Antibody Fv variants against a putative peptidoglycan binding protein

The target is a putative peptidoglycan binding domain-containing protein from Eubacteriales.

Target sequence: MVCRRRILRIGNWGDDVAILQNTLASLDYYTGPIDGIFGPLTRQAVMRLQADNGLVPDGIVGPLTYNVIDQLVP

Starting Fv, with the heavy chain (HC) and light chain (LC) each numbered sequentially: VH: QVQLVQSGAEVKKPGASVKVSCKAFGYTFTDHSIHWVRQAPGQGLEWVGWINPDRGRTKYAQKFQGRVTMTRDTSISTAYMELSRLRSDDTAVYYCARGDNAYRMMAFDVWGQGTMVTVSS VL: DIQMTQSPSSVSASVGDRVTIACRASQDTFNDLNWYQQRPGKAPQLLIYAADNLESGVPSRFSGSGSGTDFTLTINSLQPEDFATYYCQQAFRYPRTFGGGTKLEIK

Predicted complex (target, then binder):
Amino acid sequence: MVCRRRILRIGNWGDDVAILQNTLASLDYYTGPIDGIFGPLTRQAVMRLQADNGLVPDGIVGPLTYNVIDQLVP
Amino acid sequence: QVQLVQSGAEVKKPGASVKVSCKAFGYTFTDHSIHWVRQAPGQGLEWVGWINPDRGRTKYAQKFQGRVTMTRDTSISTAYMELSRLRSDDTAVYYCARGDNAYRMMAFDVWGQGTMVTVSS
Amino acid sequence: DIQMTQSPSSVSASVGDRVTIACRASQDTFNDLNWYQQRPGKAPQLLIYAADNLESGVPSRFSGSGSGTDFTLTINSLQPEDFATYYCQQAFRYPRTFGGGTKLEIK
């Protein structure tokens, strides 16, 4: 069962951003600090993941981006 | 000091395989990806693929898919690239390079000295 | 794949000259664009990352500019050690791709 996750974008912070950062790092899209702060480096990493997976690289983690992440890191 | 040291030159016949090593010094090996890039004589640079040493995840350029295998041994901080079914147009210098951190946009900040692989009949 | 086109493929210049090298990507790179210098017989070395940031230890006569798909490397007041081949490289998508290179030769 997939619980609703908030949409993440630049300016967000919290544990869910830290989890995102760690996940992006494991996929070789992110090598910045795992600080739970969605800054420009985190945004760029999301864009790289999106582009590689046929999504619009808007740097915003919505349902489509979460679905890609879930399939890459089950 | 950060350094990547590669194995020595190889001469191979068509149809053979080659395995090139890349030993890392001066940093935590599992913290950075290792990329492989080749350069045929007098030609430009061509990305072959990468390995994440932490979990061994790999990605290969489509051109090499099915002929290249990248592995690592974390106990000796060493990455390997094996290329099979060699052809004369695989003659090149093969470089390993470290992927940098996000502050430097994942650039290849440290390169090995290169390994010449010559494929001739 | 993102295709990278460099121009010119070679250039002859004298010590003290200003040289510009162009790099064009087939798609937006979102400034994930790096430049490398390769001296004869040597491995490439990182020169500029993220379009316009000088790598540590690189002389200030080197600069990068551009955004999106069009990028330029500029070398002001060429020195003898600058005669080398220069490559741009996009780091936004896999596979990583390089420009064809620009060989800078002494006139």
């Amino acid at each position: 069962m997939v619980c609703r996750r908030r949409i993440l974008r630049i300016g967000n912070w919290g544990d869910d951003v830290a989890i995102l950062q760690n996940t992006l790092a494991s996929l070789d899209y992110y090598t910045g600090p795992i600080d739970g702060i969605f800054g420009p480096l985190t945004r760029q990493a999301v864009m790289r993941l999106q582009a590689d997976n046929g999504l619009v690289p808007d740097g915003i983690v919505g349902p489509l981006t979460y679905n890609v992440i879930d399939q890459l890191v089950p | 000091q950060v350094q990547l040291v590669q194995s020595g030159a190889e001469v191979k016949k068509p149809g053979a395989s080659v395995k090139v090593s890349c030993k890392a010094f001066g940093y935590t090996f599992t913290d950075h990806s290792i990329h492989w890039v080749r350069q045929a004589p007098g030609q430009g640079l061509e990305w072959v693929g990468w390995i994440n040493p932490d979990r061994g995840r790999t990605k290969y350029a489509q051109k090499f898919q099915g002929r290249v295998t990248m592995t690592r041994d974390t106990s000796i901080s060493t990455a390997y690239m094996e290329l099979s079914r060699l052809r004369s147009d695989d003659t090149a210098v093969y470089y390993c390079a470290r992927g940098d951190n996000a502050y430097r946009m994942m650039a290849f900040d440290v390169w090995g000295q290169g390994t010449m692989v010559t494929v001739s009949s | 794949d993102i295709q990278m086109t460099q121009s010119p493929s070679s250039v002859s210049a004298s010590v003290g000259d200003r040289v510009t090298i162009a790099c064009r990507a087939s798609q937006d790179t979102f400034n994930d664009l790096n430049w490398y210098q390769q001296r004869p017989g040597k491995a490439p070395q990182l020169l500029i990352y993220a379009a316009d940031n000088l790598e540590s230890g690189v002389p200030s006569r080197f600069s990068g500019s551009g955004s999106g798909t069009d990028f330029t490397l500029t070398i002001n007041s060429l020195q003898p050690e600058d005669f080398a081949t220069y490559y741009c490289q996009q780091a936004f998508r896999y596979p990583r791709t390089f420009g064809g290179g620009t060989k800078l030769e002494i006139k």

All structures and effects described here come from computation, and none has been measured in an experiment.

1. The first mutant carries HC R104G in CDR-H3, where the arginine has no lasting contact with the target. Predicted affinity is far higher than for the starting Fv, and this mutant becomes the current lead. The glycine forms a backbone-to-backbone hydrogen bond with target T31. Losing the side chain probably gives the loop the room or flexibility to bring its main chain up against the target.

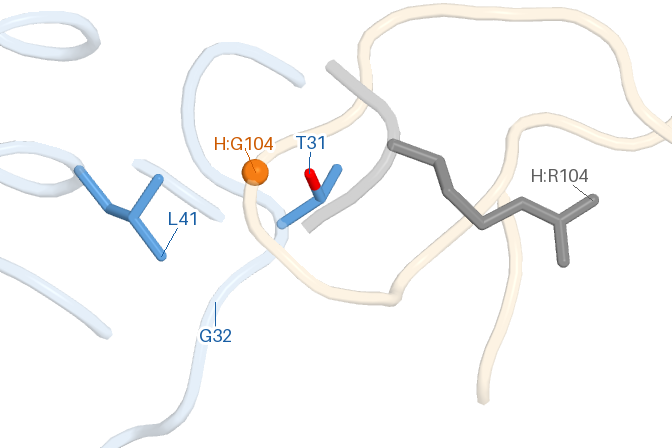
HC R104G near target T31, G32 and L41, with the old binder laid onto the new pose, the old side chain in gray, the new residue in orange and target residues in blue. The close-ups each come from a single predicted structure, whose polar contacts are dashed; some don't hold up in repeat predictions, and the text doesn't count them.

2. LC D32Y replaces a CDR-L1 aspartate that hydrogen bonds to target Q44 and forms a salt bridge with target R48. The mutant is expected to be a much weaker binder than the current lead and is dropped. No reliable bound structure emerges. The likely cause is that a bulky, neutral tyrosine cannot stand in for a compact carboxylate paired with these two helix residues.

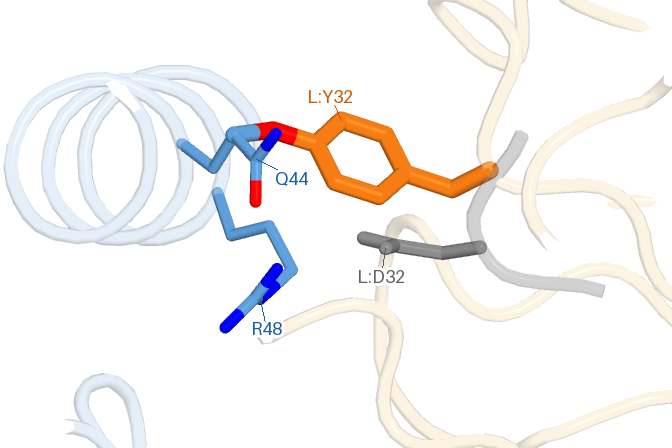
LC D32Y beside target Q44 and R48.

3. In CDR-H3, HC M106 lies against target Y29, T31 and R48, and the replacement is M106Q. Predicted binding is much weaker, so the methionine stays. Of those three partners, glutamine keeps only R48, and a new hydrogen bond from the HC G104 backbone to that arginine does not compensate. The site appears to prefer a nonpolar side chain to an amide of similar length.

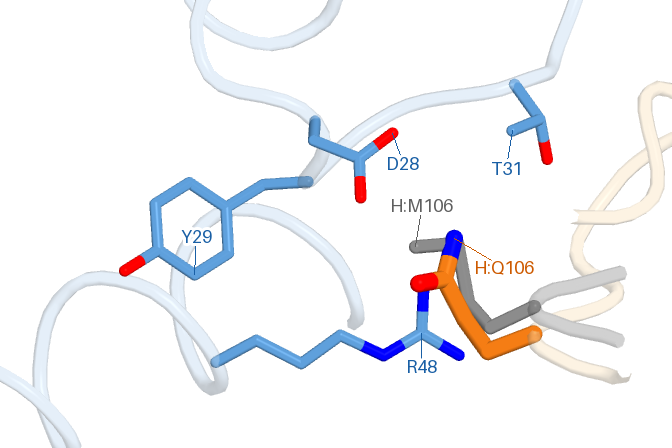
HC M106Q with target D28, Y29, T31 and R48.

4. HC M106D puts an aspartate in place of the same methionine, which contacts target Y29, T31 and R48. This is expected to reduce affinity sharply, and the current lead is unchanged. The complex cannot be modelled with confidence. A short, charged side chain probably fails to fill the methionine's space and is costly to remove from water.

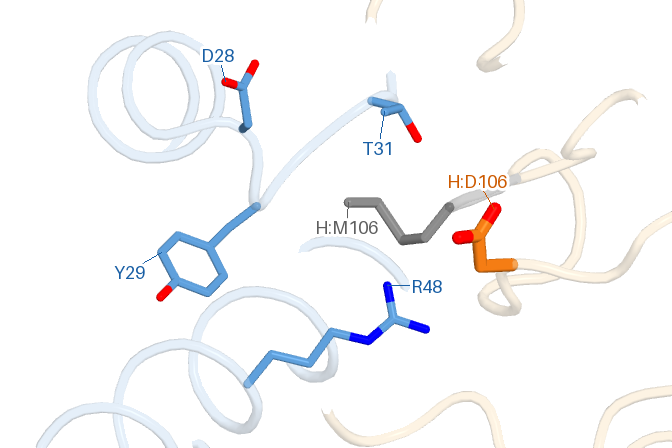
HC M106D with target D28, Y29, T31 and R48.

5. LC Y94S shortens a CDR-L3 tyrosine that hydrogen bonds to the side chain and backbone of target D28, rests against target Y29 and D52, and bonds to D52 through its own backbone. Predicted affinity is about the same, and the tyrosine is retained. Serine keeps the backbone bond and adds a side-chain bond to target D52. Salt bridges form from HC K59 to target D52 and from LC R96 to target D28, while LC R93 loses its bridge to target D52 and HC M106 its contact with target T31. These gains and losses may roughly cancel.

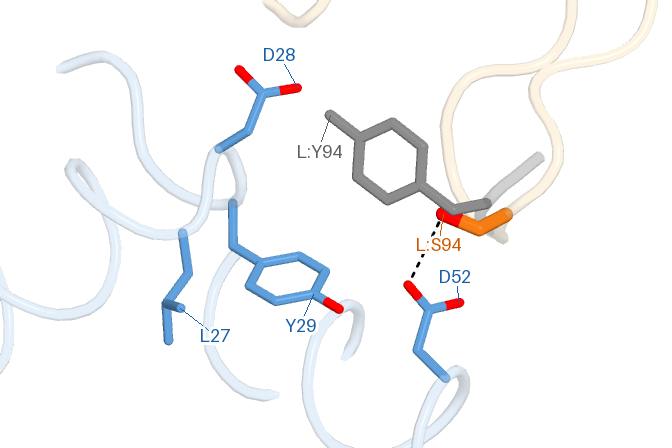
LC Y94S among target L27, D28, Y29 and D52.

6. LC F30L changes a CDR-L1 phenylalanine whose ring sits on target M47 and P57 and whose backbone hydrogen bonds to target Q44. Predicted affinity is far lower than for the current lead, which stands. The binding geometry of the mutant is uncertain. Leucine is also hydrophobic, so what it lacks may be the reach and flat face of the ring.

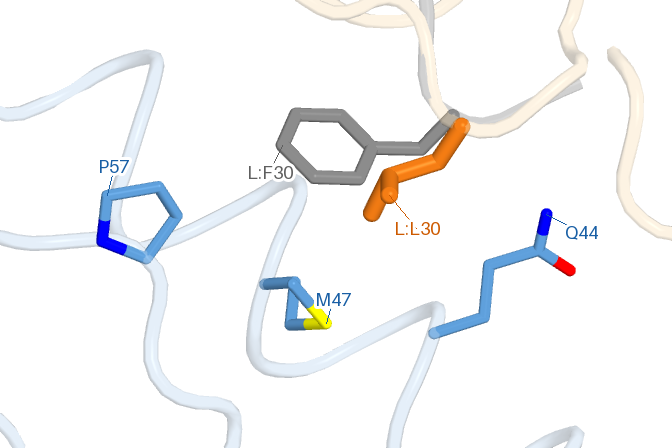
LC F30L beside target Q44, M47 and P57.

7. HC Y103F removes the hydroxyl from a CDR-H3 tyrosine that only grazes target T31 and L41. The mutant is expected to be a weaker binder and is not kept. The phenylalanine settles against target G32 and P33. These contacts do not explain the loss, but they show that added packing need not improve a design.

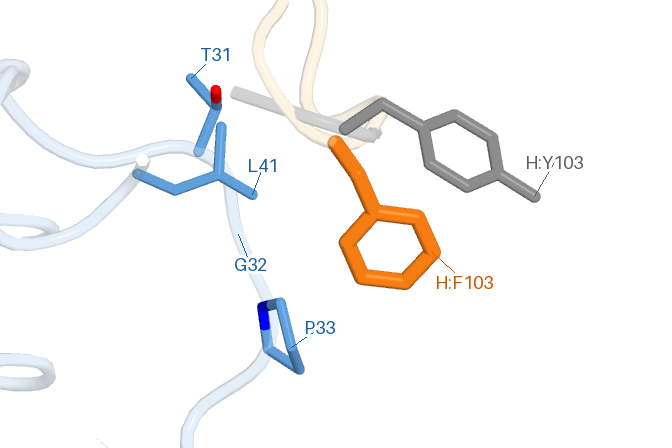
HC Y103F with target T31, G32, P33 and L41.

8. HC A102, in CDR-H3, makes marginal contact with target T31, and A102L enlarges it. Predicted binding is much weaker, so the current lead keeps alanine. Leucine touches target T31 just as lightly, while HC M105 loses its backbone hydrogen bond to that residue. In this version of the loop, leucine may push the neighboring main chain out of position.

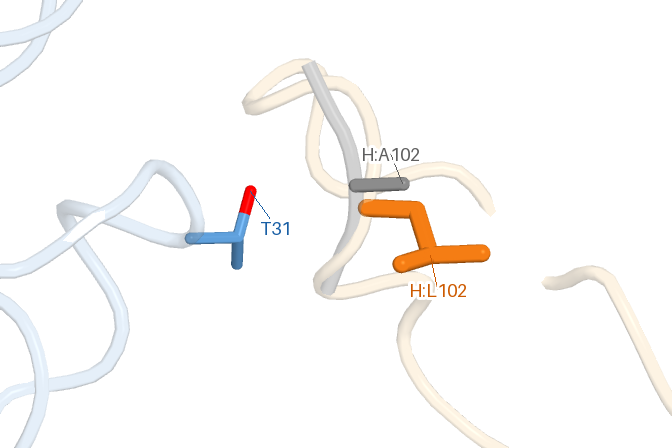
HC A102L next to target T31.

9. HC G104S adds a small side chain to the CDR-H3 glycine whose backbone pairs with that of target T31. The replacement is expected to reduce affinity greatly and is discarded. The model gives no dependable placement on the target. With both serine and arginine far behind glycine, the position probably has no room for a side chain, or needs backbone angles that only glycine adopts easily.

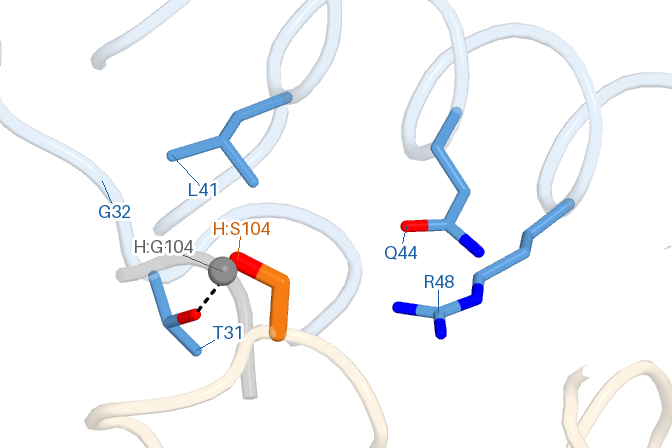
HC G104S with target T31, G32, L41, Q44 and R48.

10. HC M105D replaces a CDR-H3 methionine that hydrogen bonds to target T31 through its backbone. This mutant is expected to be a far weaker binder, leaving the current lead in place. No bound arrangement is predicted with confidence. Aspartate could in principle make the same backbone bond, so the methionine side chain may matter indirectly, perhaps by supporting the shape of the loop.

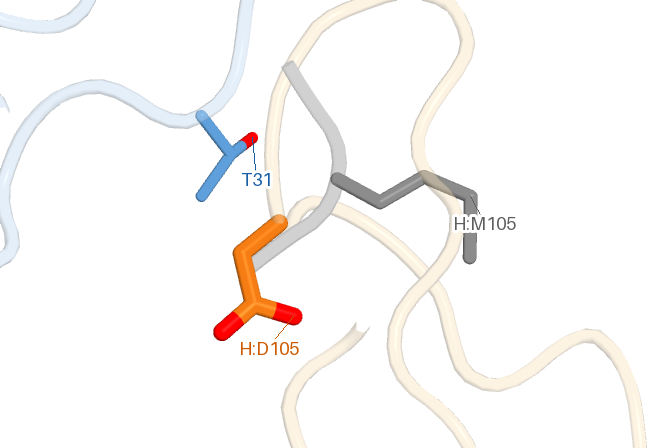
HC M105D next to target T31.

11. LC F30M puts methionine at the CDR-L1 position where phenylalanine covers target M47 and P57 and makes a backbone bond to target Q44. Predicted affinity is lower, and phenylalanine remains. Methionine preserves the hydrogen bond but loses the packing. Taken with the leucine mutant, this suggests that an aromatic ring suits this nonpolar patch better than an aliphatic chain.

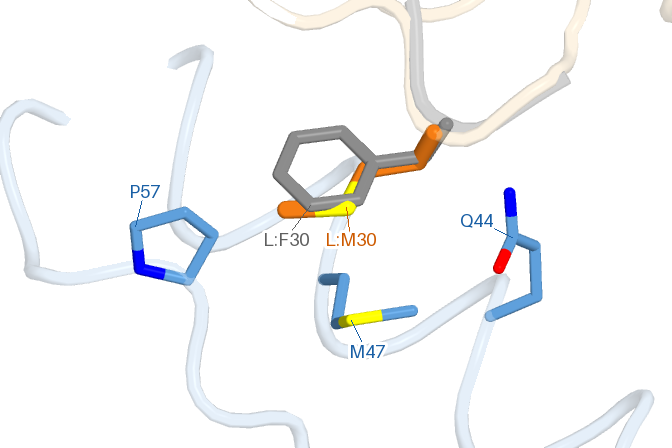
LC F30M beside target Q44, M47 and P57.

12. HC Y103P substitutes proline for the CDR-H3 tyrosine that brushes target T31 and L41. Predicted binding is stronger, and the current lead now carries HC Y103P along with HC R104G. The proline fits against target G32. Phenylalanine also reaches that glycine yet fares worse than tyrosine, so the benefit more plausibly comes from proline holding the backbone in a suitable shape than from the contact alone.

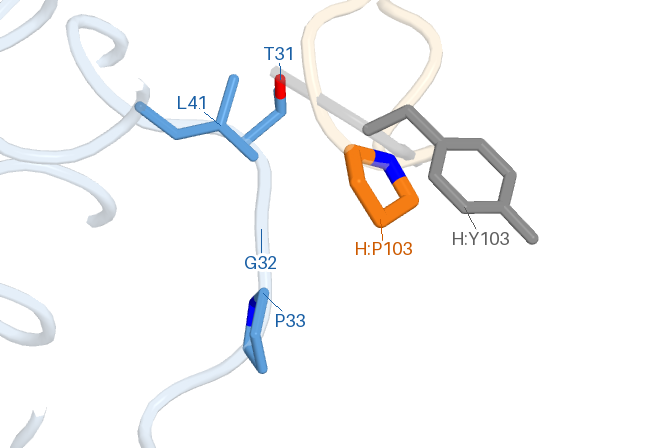
HC Y103P with target T31, G32, P33 and L41.

13. HC M105L is a conservative replacement of the CDR-H3 methionine whose backbone bonds to target T31. Against the current lead, predicted affinity is much lower, and the mutant is set aside. The backbone bond survives and LC F30 gains contact with target P57, but HC M106 comes away from target T31. As neither leucine nor aspartate serves here, the long, unbranched methionine may be needed to seat the loop.

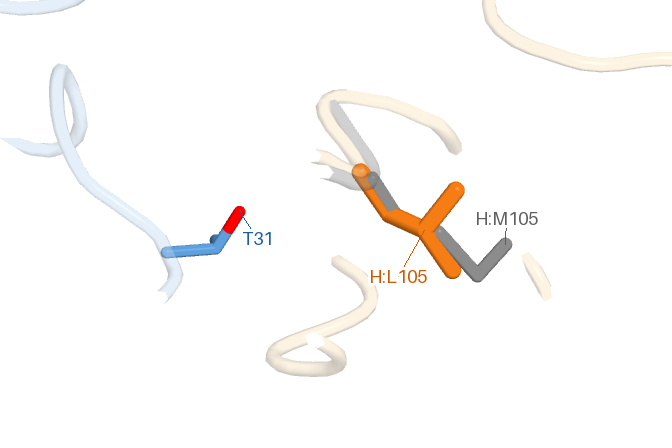
HC M105L next to target T31.

14. HC G99R places an arginine at the start of CDR-H3, where glycine makes no consistent contact with the target. It is expected to enhance affinity and joins HC Y103P and HC R104G in the current lead. The arginine forms a salt bridge with target D28 and lies against target T31. Its length and positive charge probably let it engage an acidic loop residue that is out of reach for glycine.

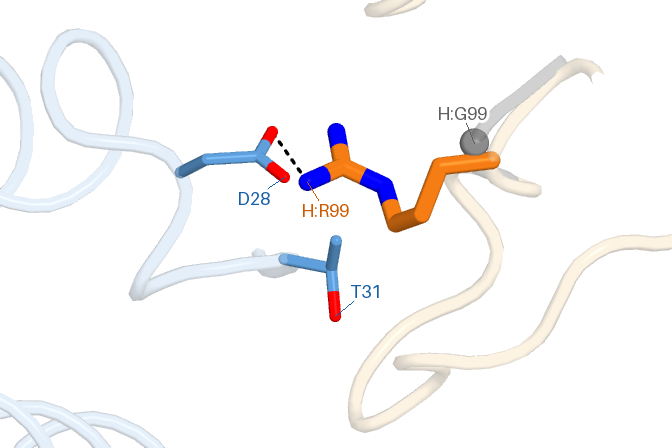
HC G99R with target D28 and T31.

15. HC A102Y replaces the CDR-H3 alanine, which in the current lead makes a backbone hydrogen bond to target T31. Predicted binding is essentially unchanged, and alanine is kept. Tyrosine makes the same bond and adds no other contact. Size alone therefore seems not to explain the result with leucine, which may reflect its particular shape or the earlier loop in which it is tested.

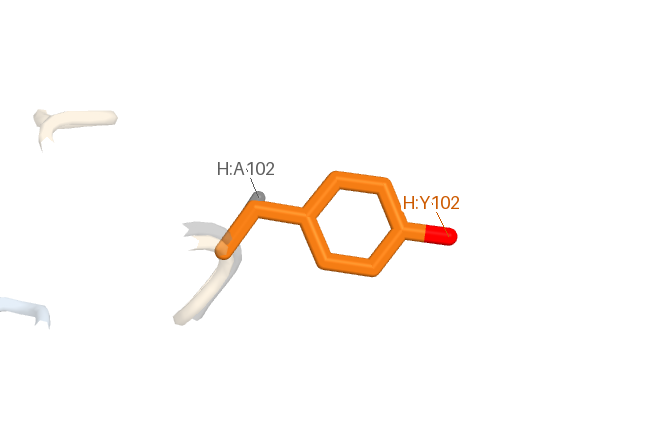
HC A102Y, with no target residue close enough to be drawn.

16. HC D100S removes a negative charge from a CDR-H3 position at the edge of contact with target T31. The mutant is expected to bind about as well as the current lead and is not adopted. Serine is similarly peripheral, which suggests that neither side chain contributes much to the interface.

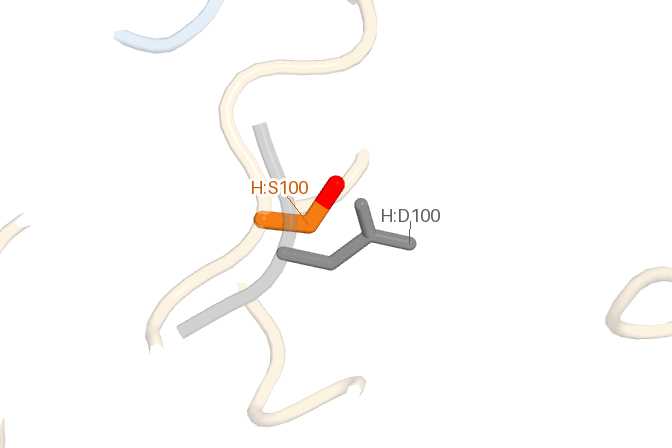
HC D100S, with no target residue near enough to appear.

17. LC Y94F takes the hydroxyl off the CDR-L3 tyrosine that hydrogen bonds to target D28, contacts target Y29 and D52, and makes a backbone bond to D52. Predicted affinity hardly moves, so the current lead stands. Phenylalanine loses the bonds to target D28 but keeps the packing and the backbone bond. Tyrosine, serine and phenylalanine all share that bond to target D52, so it may matter more than the side chain.

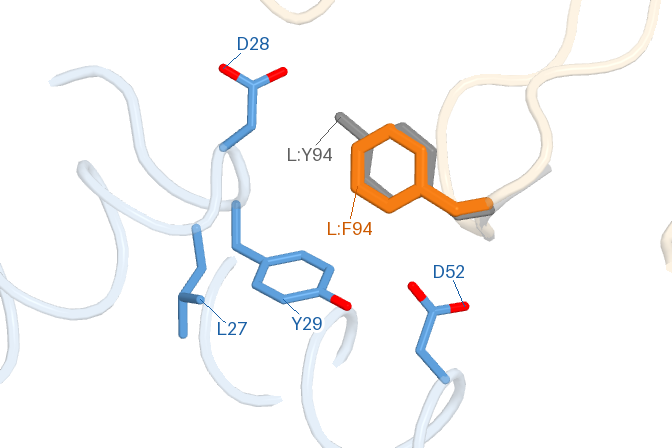
LC Y94F among target L27, D28, Y29 and D52.

The best design of the series combines HC G99R, Y103P and R104G. Its predicted binding is far stronger than that of the starting Fv, and its interface is modelled with confidence.

Final sequence: VH: QVQLVQSGAEVKKPGASVKVSCKAFGYTFTDHSIHWVRQAPGQGLEWVGWINPDRGRTKYAQKFQGRVTMTRDTSISTAYMELSRLRSDDTAVYYCARRDNAPGMMAFDVWGQGTMVTVSS VL: DIQMTQSPSSVSASVGDRVTIACRASQDTFNDLNWYQQRPGKAPQLLIYAADNLESGVPSRFSGSGSGTDFTLTINSLQPEDFATYYCQQAFRYPRTFGGGTKLEIK

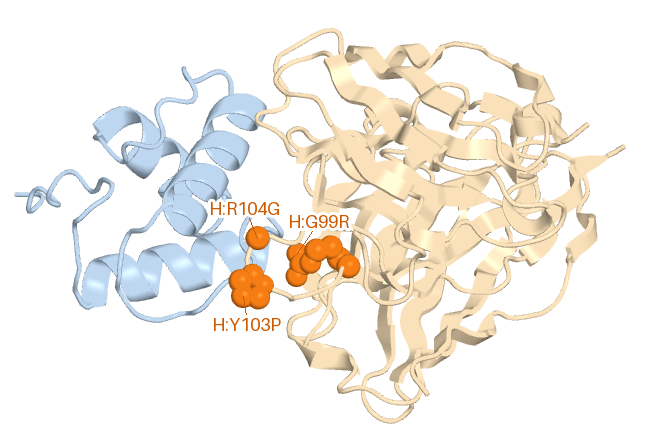
The whole final complex, with the target in pale blue, the binder in pale orange and the side chains that differ from the start as orange spheres.

Against this target, the predictions favor a CDR-H3 that lays its main chain along the loop at target T31, with backbone hydrogen bonds from HC A102, G104 and M105. Among the residues tried, this works best with proline at HC 103, glycine at HC 104 and methionine at HC 105. HC 106 also favors methionine, whose nonpolar chain spans target Y29, T31 and R48. Arginine at HC 99 supplies a positive charge for target D28, which is also contacted by HC S33, H35 and W50.

On the target's helical surface, the predictions favor an aromatic ring at LC 30 over target M47, and an aspartate at LC 32 facing target Q44 and R48. In the final model, LC F92 covers target M47, R48 and A51, LC R93 pairs with target D52, and HC N52 and R57 bond to the target backbone at S26 and L72, respectively, although no mutant tests these positions. HC 100 tolerates serine, HC 102 tyrosine, and LC 94 serine or phenylalanine, with no predicted gain.

The predictions argue against a side chain at HC 104, polar or charged replacements at HC 106, aspartate at HC 105, phenylalanine at HC 103, methionine at LC 30 and tyrosine at LC 32. They also caution against assuming that nonpolar residues are interchangeable, since leucine sharply lowers predicted affinity at HC 102, HC 105 and LC 30.